Side-chain replacements in a nanobody modelled against an ABM domain-containing protein

The target was an ABM domain-containing protein from Gammaproteobacteria, possibly a single domain of a longer chain. Its site comprised helical surfaces, a neighbouring strand and adjoining loops. All structures and binding effects described here were computed, and none was measured.

Target sequence: MELNTDSGHVTVIIDVSFTESPEVVTAFIRDEQTPFIVNQGGDQLERFEWYLDEDSQSGTLIEAFHSPAAWEILADKVLGSPVNIRFGELFTINNFTVLGALTPKLNEKLQAMNPQIKSYVGGAC

Starting nanobody, numbered sequentially along its 125 residues: QVQLQESGGGLVQAGGSLRLSCAASGGTIRSLAVGWFRQAPGKEREFVAASRGSRGSTYYADSVRGRFTISRDNAKNTVYLEMNSLKPEDTAVYYCAANYFNFKDPEDEKRYEFWGQGTQVTVSS

Co-folded model of the target and the binder:
Amino acid sequence: MELNTDSGHVTVIIDVSFTESPEVVTAFIRDEQTPFIVNQGGDQLERFEWYLDEDSQSGTLIEAFHSPAAWEILADKVLGSPVNIRFGELFTINNFTVLGALTPKLNEKLQAMNPQIKSYVGGAC
Amino acid sequence: QVQLQESGGGLVQAGGSLRLSCAASGGTIRSLAVGWFRQAPGKEREFVAASRGSRGSTYYADSVRGRFTISRDNAKNTVYLEMNSLKPEDTAVYYCAANYFNFKDPEDEKRYEFWGQGTQVTVSS
Repeated sequence: MELNTDSGHVTVIIDVSFTESPEVVTAFIRDEQTPFIVNQGGDQLERFEWYLDEDSQSGTLIEAFHSPAAWEILADKVLGSPVNIRFGELFTINNFTVLGALTPKLNEKLQAMNPQIKSYVGGAC
Repeated sequence: QVQLQESGGGLVQAGGSLRLSCAASGGTIRSLAVGWFRQAPGKEREFVAASRGSRGSTYYADSVRGRFTISRDNAKNTVYLEMNSLKPEDTAVYYCAANYFNFKDPEDEKRYEFWGQGTQVTVSS
């Protein structure tokens, strides 16, 4: 593990709630969304992980990318897709956090998300 | 790209009724979060009503609750705002707005990416 003074990577954290059963939501995540995202993200996608609290019917999605440009490429493929539409049907977005930088295009596209944006200042990976 | 077109505005006497239509193209309203906003001359745009996708949750500003009803016709890809018991203070340009995602604060106009051009409603004394 080495100190990293300039990451370049982007992490996106999305907090959600849902009203469908955990079984329906889990099936969507495992059988529809994750396979699609992995296929479309290729080697630009570093992390795509979901965590649920079934009792509160809340969840957190973590996505990580090599760069803001890598995220923009995936975002262009996902917007308007059947997977994106189904996500919108199942979840309410409660919070949207971006750790890292945005491309100008992503900054415009994310206005509705009102993201909490935090710049990289250091770490090790 | 989702596009929205409002219609059904016009002049009506106080106590009267109108139904506004918001026709969508380039996307299906079944999965869209849709909101209605209005702007009177010289005032800021304000929230009127919102509807989440297929789950049917609806939200109303206090000033219109009980008088206005938002509804959907998925077959016509159209959202309606039925306005009853109209008052002079309801006079405004009415805008339809949408996004792919549902948020916990549907009254915030910043949550909506797609906007129609507006339709004028005028309520005379």

Initially, binder CDR3 lay against target L79, G80, N84, F87, G88, I93, N94, A112 and M113. CDR1 met target E89, and CDR2 reached target T92 and E20. A script chose the replacements, which always refer to binder residues. Each variant was compared with the parent sequence, meaning the best design up to that point.

The first variant, R111H, altered a CDR3 arginine that hydrogen-bonded to the backbone of target A112 and M113. The ranking was essentially unchanged, and the parent sequence was kept. Histidine retained only the bond to A112, and the salt bridge from binder R55 to target E20 also disappeared. The imidazole ring apparently served as an adequate substitute donor.

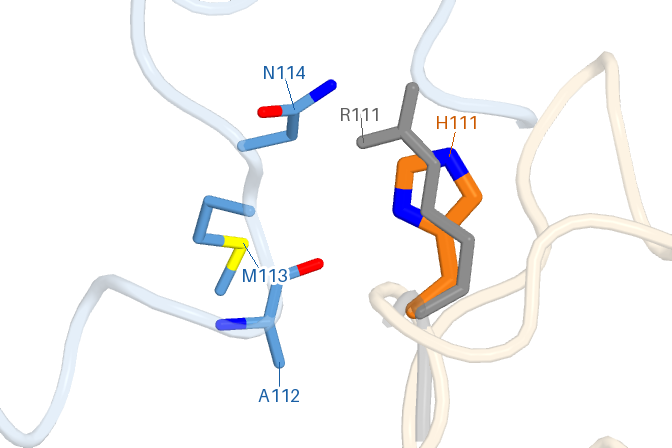
R111H beside target A112, M113 and N114, with the old side chain in gray, the new one in orange and target residues in blue. Dashes in these pictures mark polar contacts in a single prediction; the text counts only contacts that most of the models share.

R52H/F103K changed a CDR2 arginine that hydrogen-bonded to target T92 and a CDR3 phenylalanine that rested on target I93 and M113. This variant ranked worse and was dropped. It could not be placed reliably on the target, so its contacts were unknown. A shorter reach at 52 or a charge against a nonpolar patch at 103 could each have been responsible.

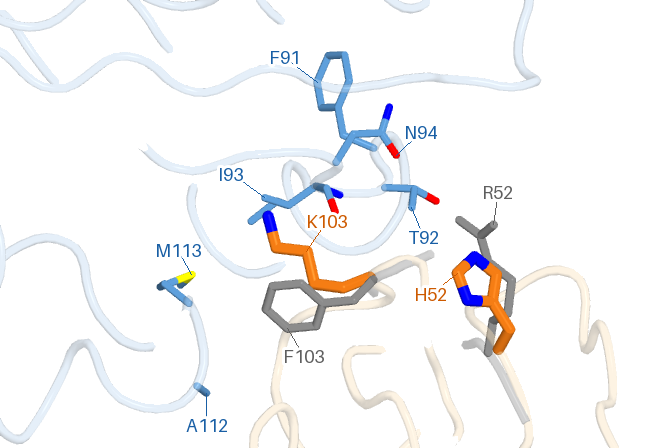
R52H/F103K laid onto the earlier design's pose, near target T92, I93 and M113.

K104M replaced the CDR3 lysine lying against target N94. The result was inferior by the score and was not retained. No dependable binding arrangement emerged, leaving the cause uncertain, although a long nonpolar side chain may be a poor partner for an asparagine amide.

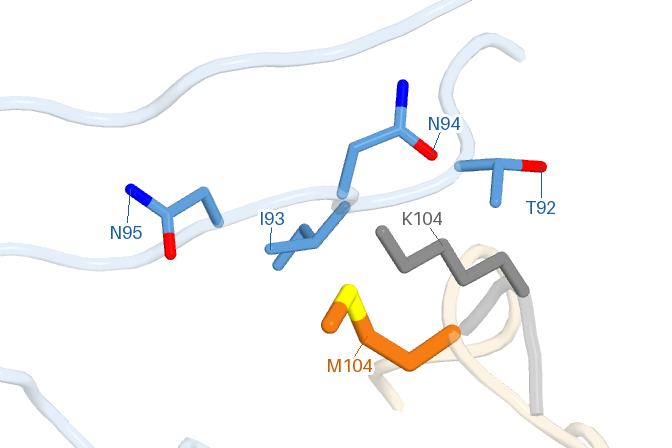
K104M laid onto the earlier design's pose, near target T92, I93, N94 and N95.

In CDR2, S54G removed the side chain of a serine with no consistent target contact. The modelled interface improved, and the variant became the parent sequence. The glycine only grazed target E89, too little to explain the gain. Its backbone freedom may have let the loop settle more comfortably.

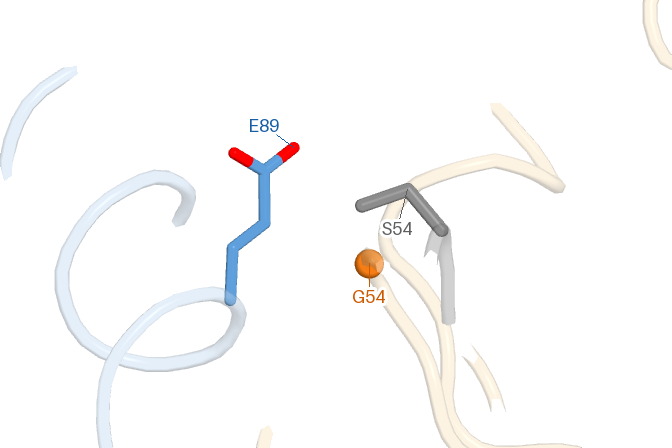
S54G shown with target E89.

R111G removed the arginine side chain that bonded to the backbone of target A112 and M113. The variant ranked far worse and was discarded. Its position on the target was uncertain. Glycine has no side-chain donor, and the loss suggested that this contact helped anchor CDR3.

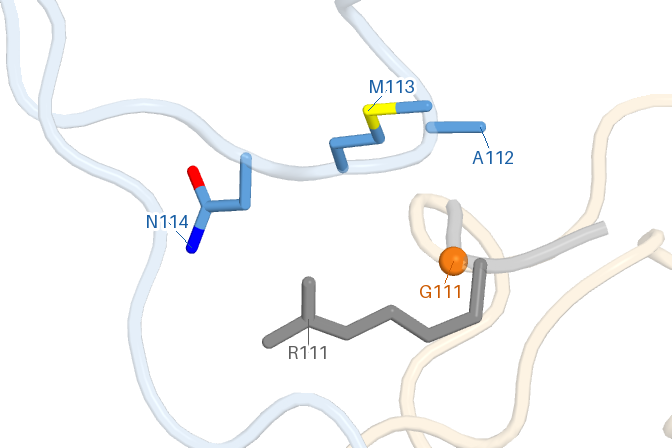
R111G near target A112, M113 and N114.

R111N offered the same target backbone an amide in place of arginine. The replacement was expected to reduce affinity greatly, so arginine stayed. Again, no reliable pose was found. Asparagine can donate hydrogen bonds, yet only histidine had been tolerated, which implied that the position also required sufficient reach or a suitable shape.

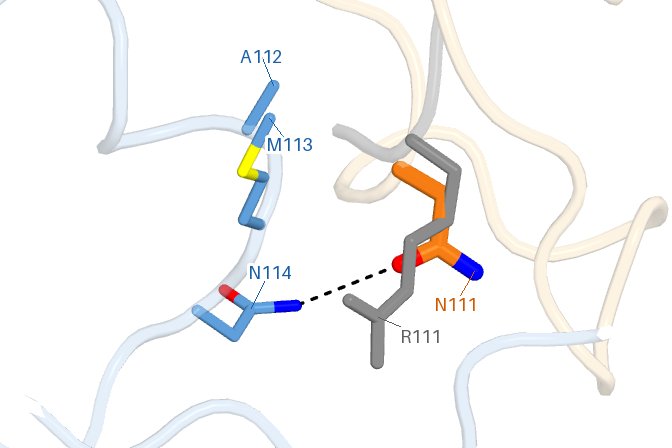
R111N alongside target A112, M113 and N114.

K104S shortened the lysine that lay against target N94. This variant was superior by the score and was carried forward. Serine lightly brushed target T92, I93 and N94, while binder S31 gained a hydrogen bond to target E89. Taken with the methionine result, this suggested that a small polar residue sat more easily beside the target strand than a long one.

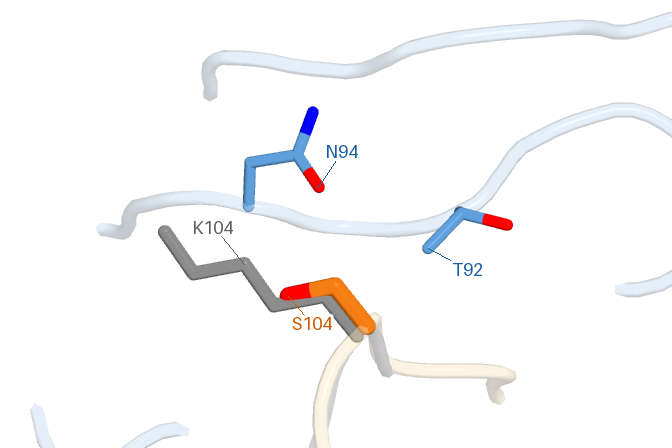
K104S with target T92 and N94.

I29V/F101Y combined a change at a CDR1 isoleucine lacking stable target contacts with one at the CDR3 phenylalanine nestled among target N84, F87, I93 and M113. The pair was expected to enhance affinity, and both replacements entered the parent sequence. Valine likewise made no lasting contact, whereas tyrosine kept the ring's packing and added a hydrogen bond to N84. A hydroxyl meeting the polar edge of a largely hydrophobic pocket was a plausible explanation, though neither replacement was tested alone.

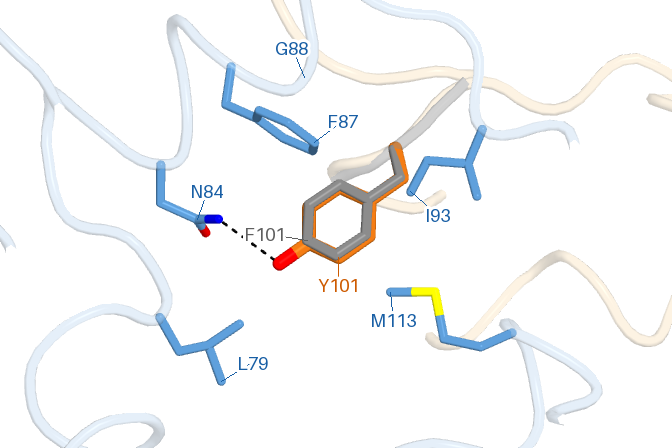
F101Y among target L79, N84, F87, G88, I93 and M113.

G53H/S104Y enlarged a CDR2 glycine that skimmed target E89 and the serine that lightly touched target T92, I93 and N94. The modelled interface deteriorated sharply, and neither replacement was kept. Histidine packed against target G88 and E89 and hydrogen-bonded to the G88 backbone, while tyrosine lay on N94. These added contacts evidently did not compensate, perhaps because bulk at one or both positions disturbed the fit of the loops.

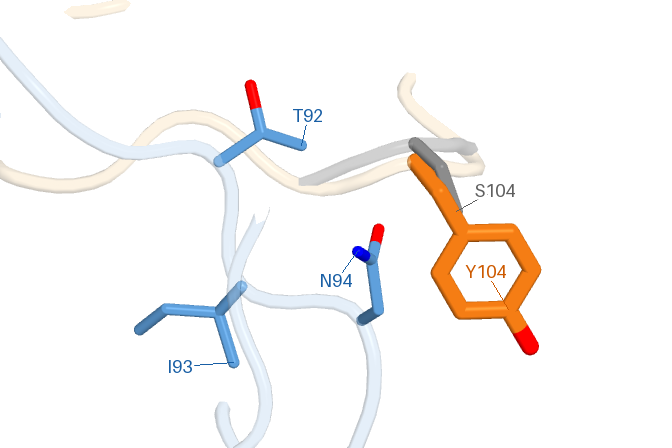
S104Y beside target T92, I93 and N94.

Y100M/F103Y altered two CDR3 aromatics, the first then resting on target L79 and the second on target I93, A112 and M113. The combination ranked worse, leaving the parent sequence in place. Methionine lost the L79 contact and only brushed target G80, I85 and G88. Tyrosine held I93 and M113 but lost A112, and its hydroxyl gained no hydrogen bond. Poorer nonpolar packing at either position may have accounted for the decline.

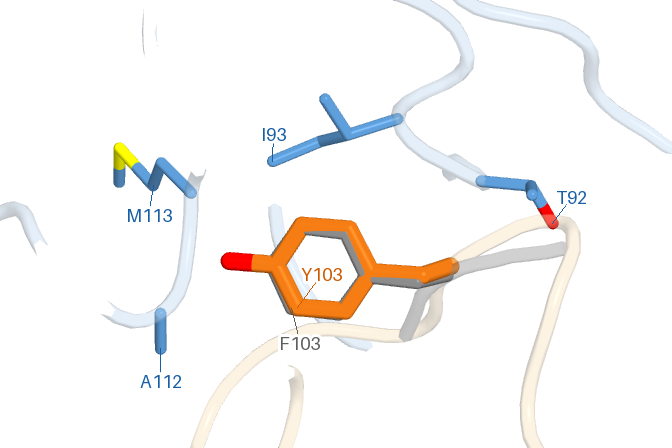
F103Y with target T92, I93, A112 and M113.

R30S/E113I replaced a CDR1 arginine and a CDR3 glutamate. Neither had a persistent target contact at this stage, although the arginine had paired with target E89 in the starting design. The modelled interface improved, and both replacements were adopted. Serine made no regular contact, and isoleucine just reached target A112. A nonpolar neighbour may have suited that alanine better than a carboxylate, but so faint a contact did not establish the cause.

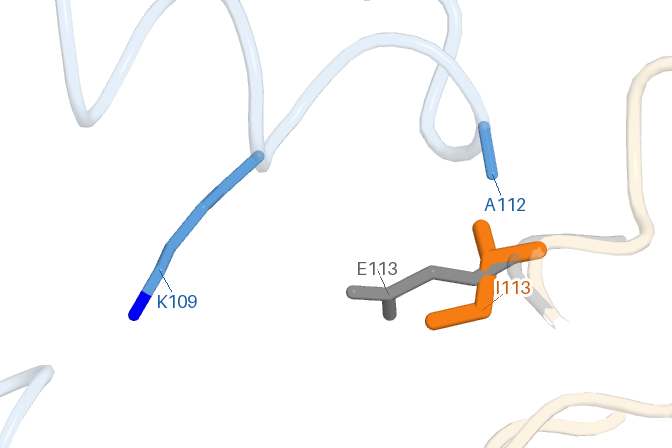
Binder E113I near target K109 and A112.

R111H was then applied to the updated parent sequence, where arginine still bonded to the backbone of target A112 and M113. The two designs were comparable by the score, and arginine was retained. Histidine again bonded only to A112, while binder S104 gained a backbone-to-backbone hydrogen bond with target I93. This supported the inference that the A112 bond could suffice.

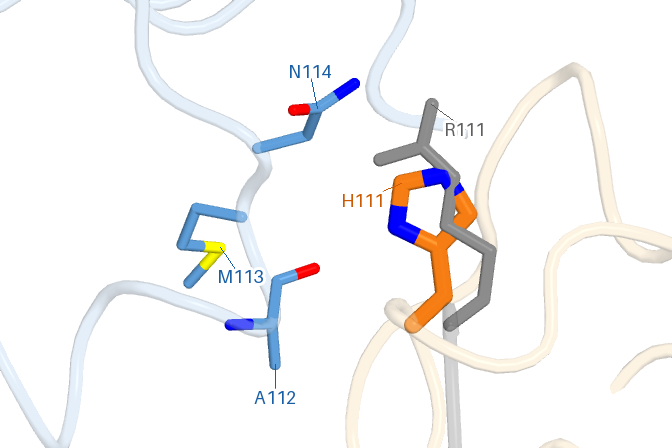
R111H with target A112, M113 and N114.

R55S/D108N removed the CDR2 arginine that formed a salt bridge with target E20 and neutralised a CDR3 aspartate with no steady target contact. The variant ranked better and became the parent sequence. Neither new residue engaged the target consistently, so the contacts did not explain the gain. The salt bridge appeared dispensable, as ion pairs competing with water often are.

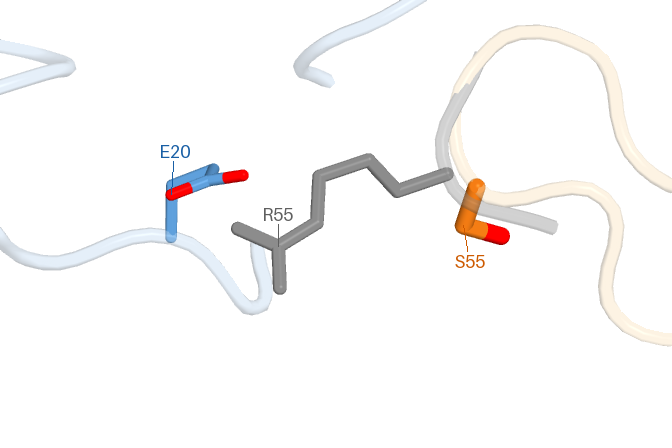
R55S shown with target E20.

G53I/R111H changed the glycine bordering target E89 and the arginine, now bonded only to the backbone of target A112. It was inferior by the score and was set aside. Isoleucine packed on target G88 and E89, histidine kept the A112 bond, and binder S104 gained a backbone bond to target I93. However, binder S31 lost both its hydrogen bond and its packing with E89. Since R111H alone had been neutral in earlier backgrounds, crowding by isoleucine was the likelier cause.

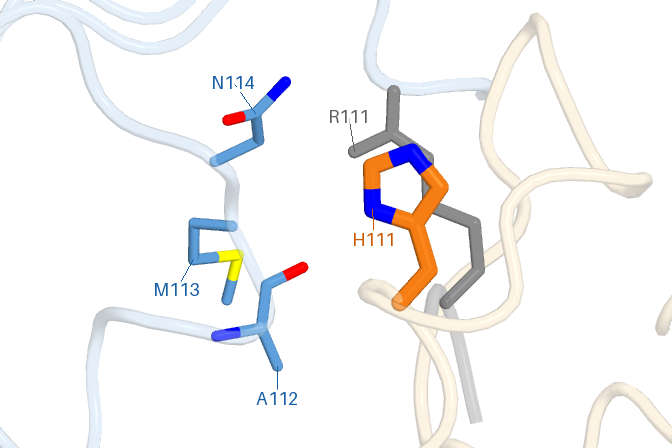
R111H close to target A112, M113 and N114.

Y101T replaced the tyrosine that hydrogen-bonded to target N84 and packed against it and target F87, I93 and M113. A large reduction in affinity was predicted, and tyrosine was kept. Threonine touched only I93. Although it also carries a hydroxyl, it was presumably too short to reach N84 or fill the pocket that both aromatic residues had occupied.

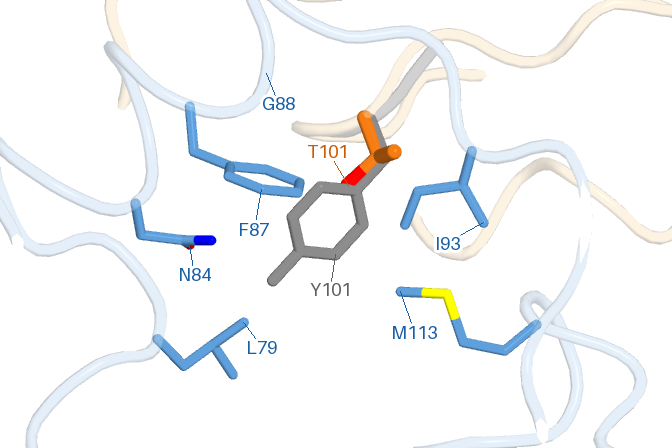
Y101T among target L79, N84, F87, G88, I93 and M113.

P106I/R111H altered a CDR3 proline with no sustained target contact, together with the arginine bonded to target A112. The modelled interface deteriorated, and the variant was not adopted. Isoleucine formed no lasting contact and histidine preserved the A112 bond, while binder S104 gained packing on target N94 and a backbone bond to target I93. These contacts did not explain the decline. Proline may have helped hold CDR3 in shape, although its replacement was not tested alone.

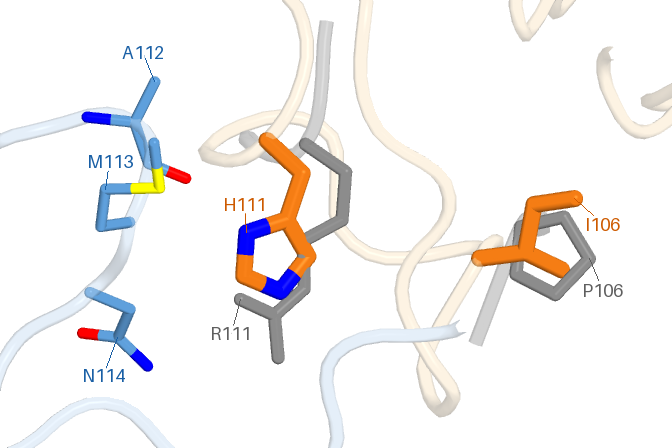
P106I/R111H, with target A112, M113 and N114.

The best design overall carried I29V/R30S/S54G/R55S/F101Y/K104S/D108N/E113I. It ranked far better than the starting nanobody, and its interface was predicted with confidence.

Final sequence: QVQLQESGGGLVQAGGSLRLSCAASGGTVSSLAVGWFRQAPGKEREFVAASRGGSGSTYYADSVRGRFTISRDNAKNTVYLEMNSLKPEDTAVYYCAANYYNFSDPENEKRYIFWGQGTQVTVSS

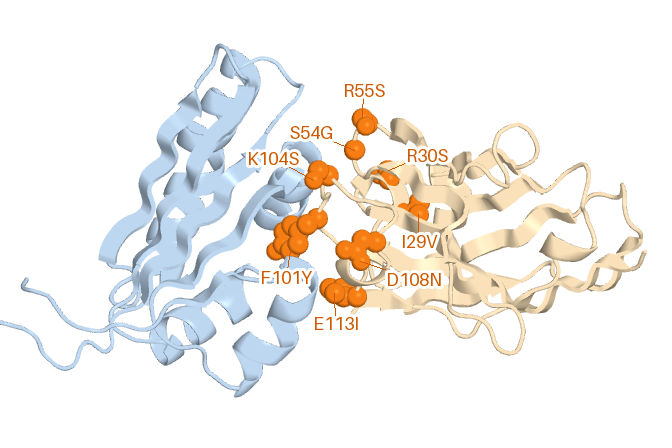
The whole final complex, with the target in pale blue, the binder in pale orange and side chains that differ from the start as orange spheres.

The predictions favored an interface carried mainly by CDR3. Binder position 101 needed a large aromatic side chain against target F87, I93 and M113, with tyrosine also hydrogen-bonding to N84. Binder Y100 covered target L79 and G80, and binder F103 covered target I93 and M113. Between them, binder N102, which was never varied, bonded to the backbone of target G88 and I93. Position 111 called for a donor able to reach the target A112 backbone, either arginine or histidine. From the other loops, binder S31 and R52 supplied hydrogen bonds to target E89 and T92, respectively.

Away from these anchors, the predictions favored glycine at binder position 54 and serine at 104, and did not require the initial salt bridges. They argued against threonine at 101, glycine or asparagine at 111, and methionine at 104. With less certainty, because the evidence came from paired replacements, they also disfavored bulk at 53, tyrosine at 104, histidine at 52, methionine at 100, a charge or hydroxyl at 103, and loss of the proline at 106.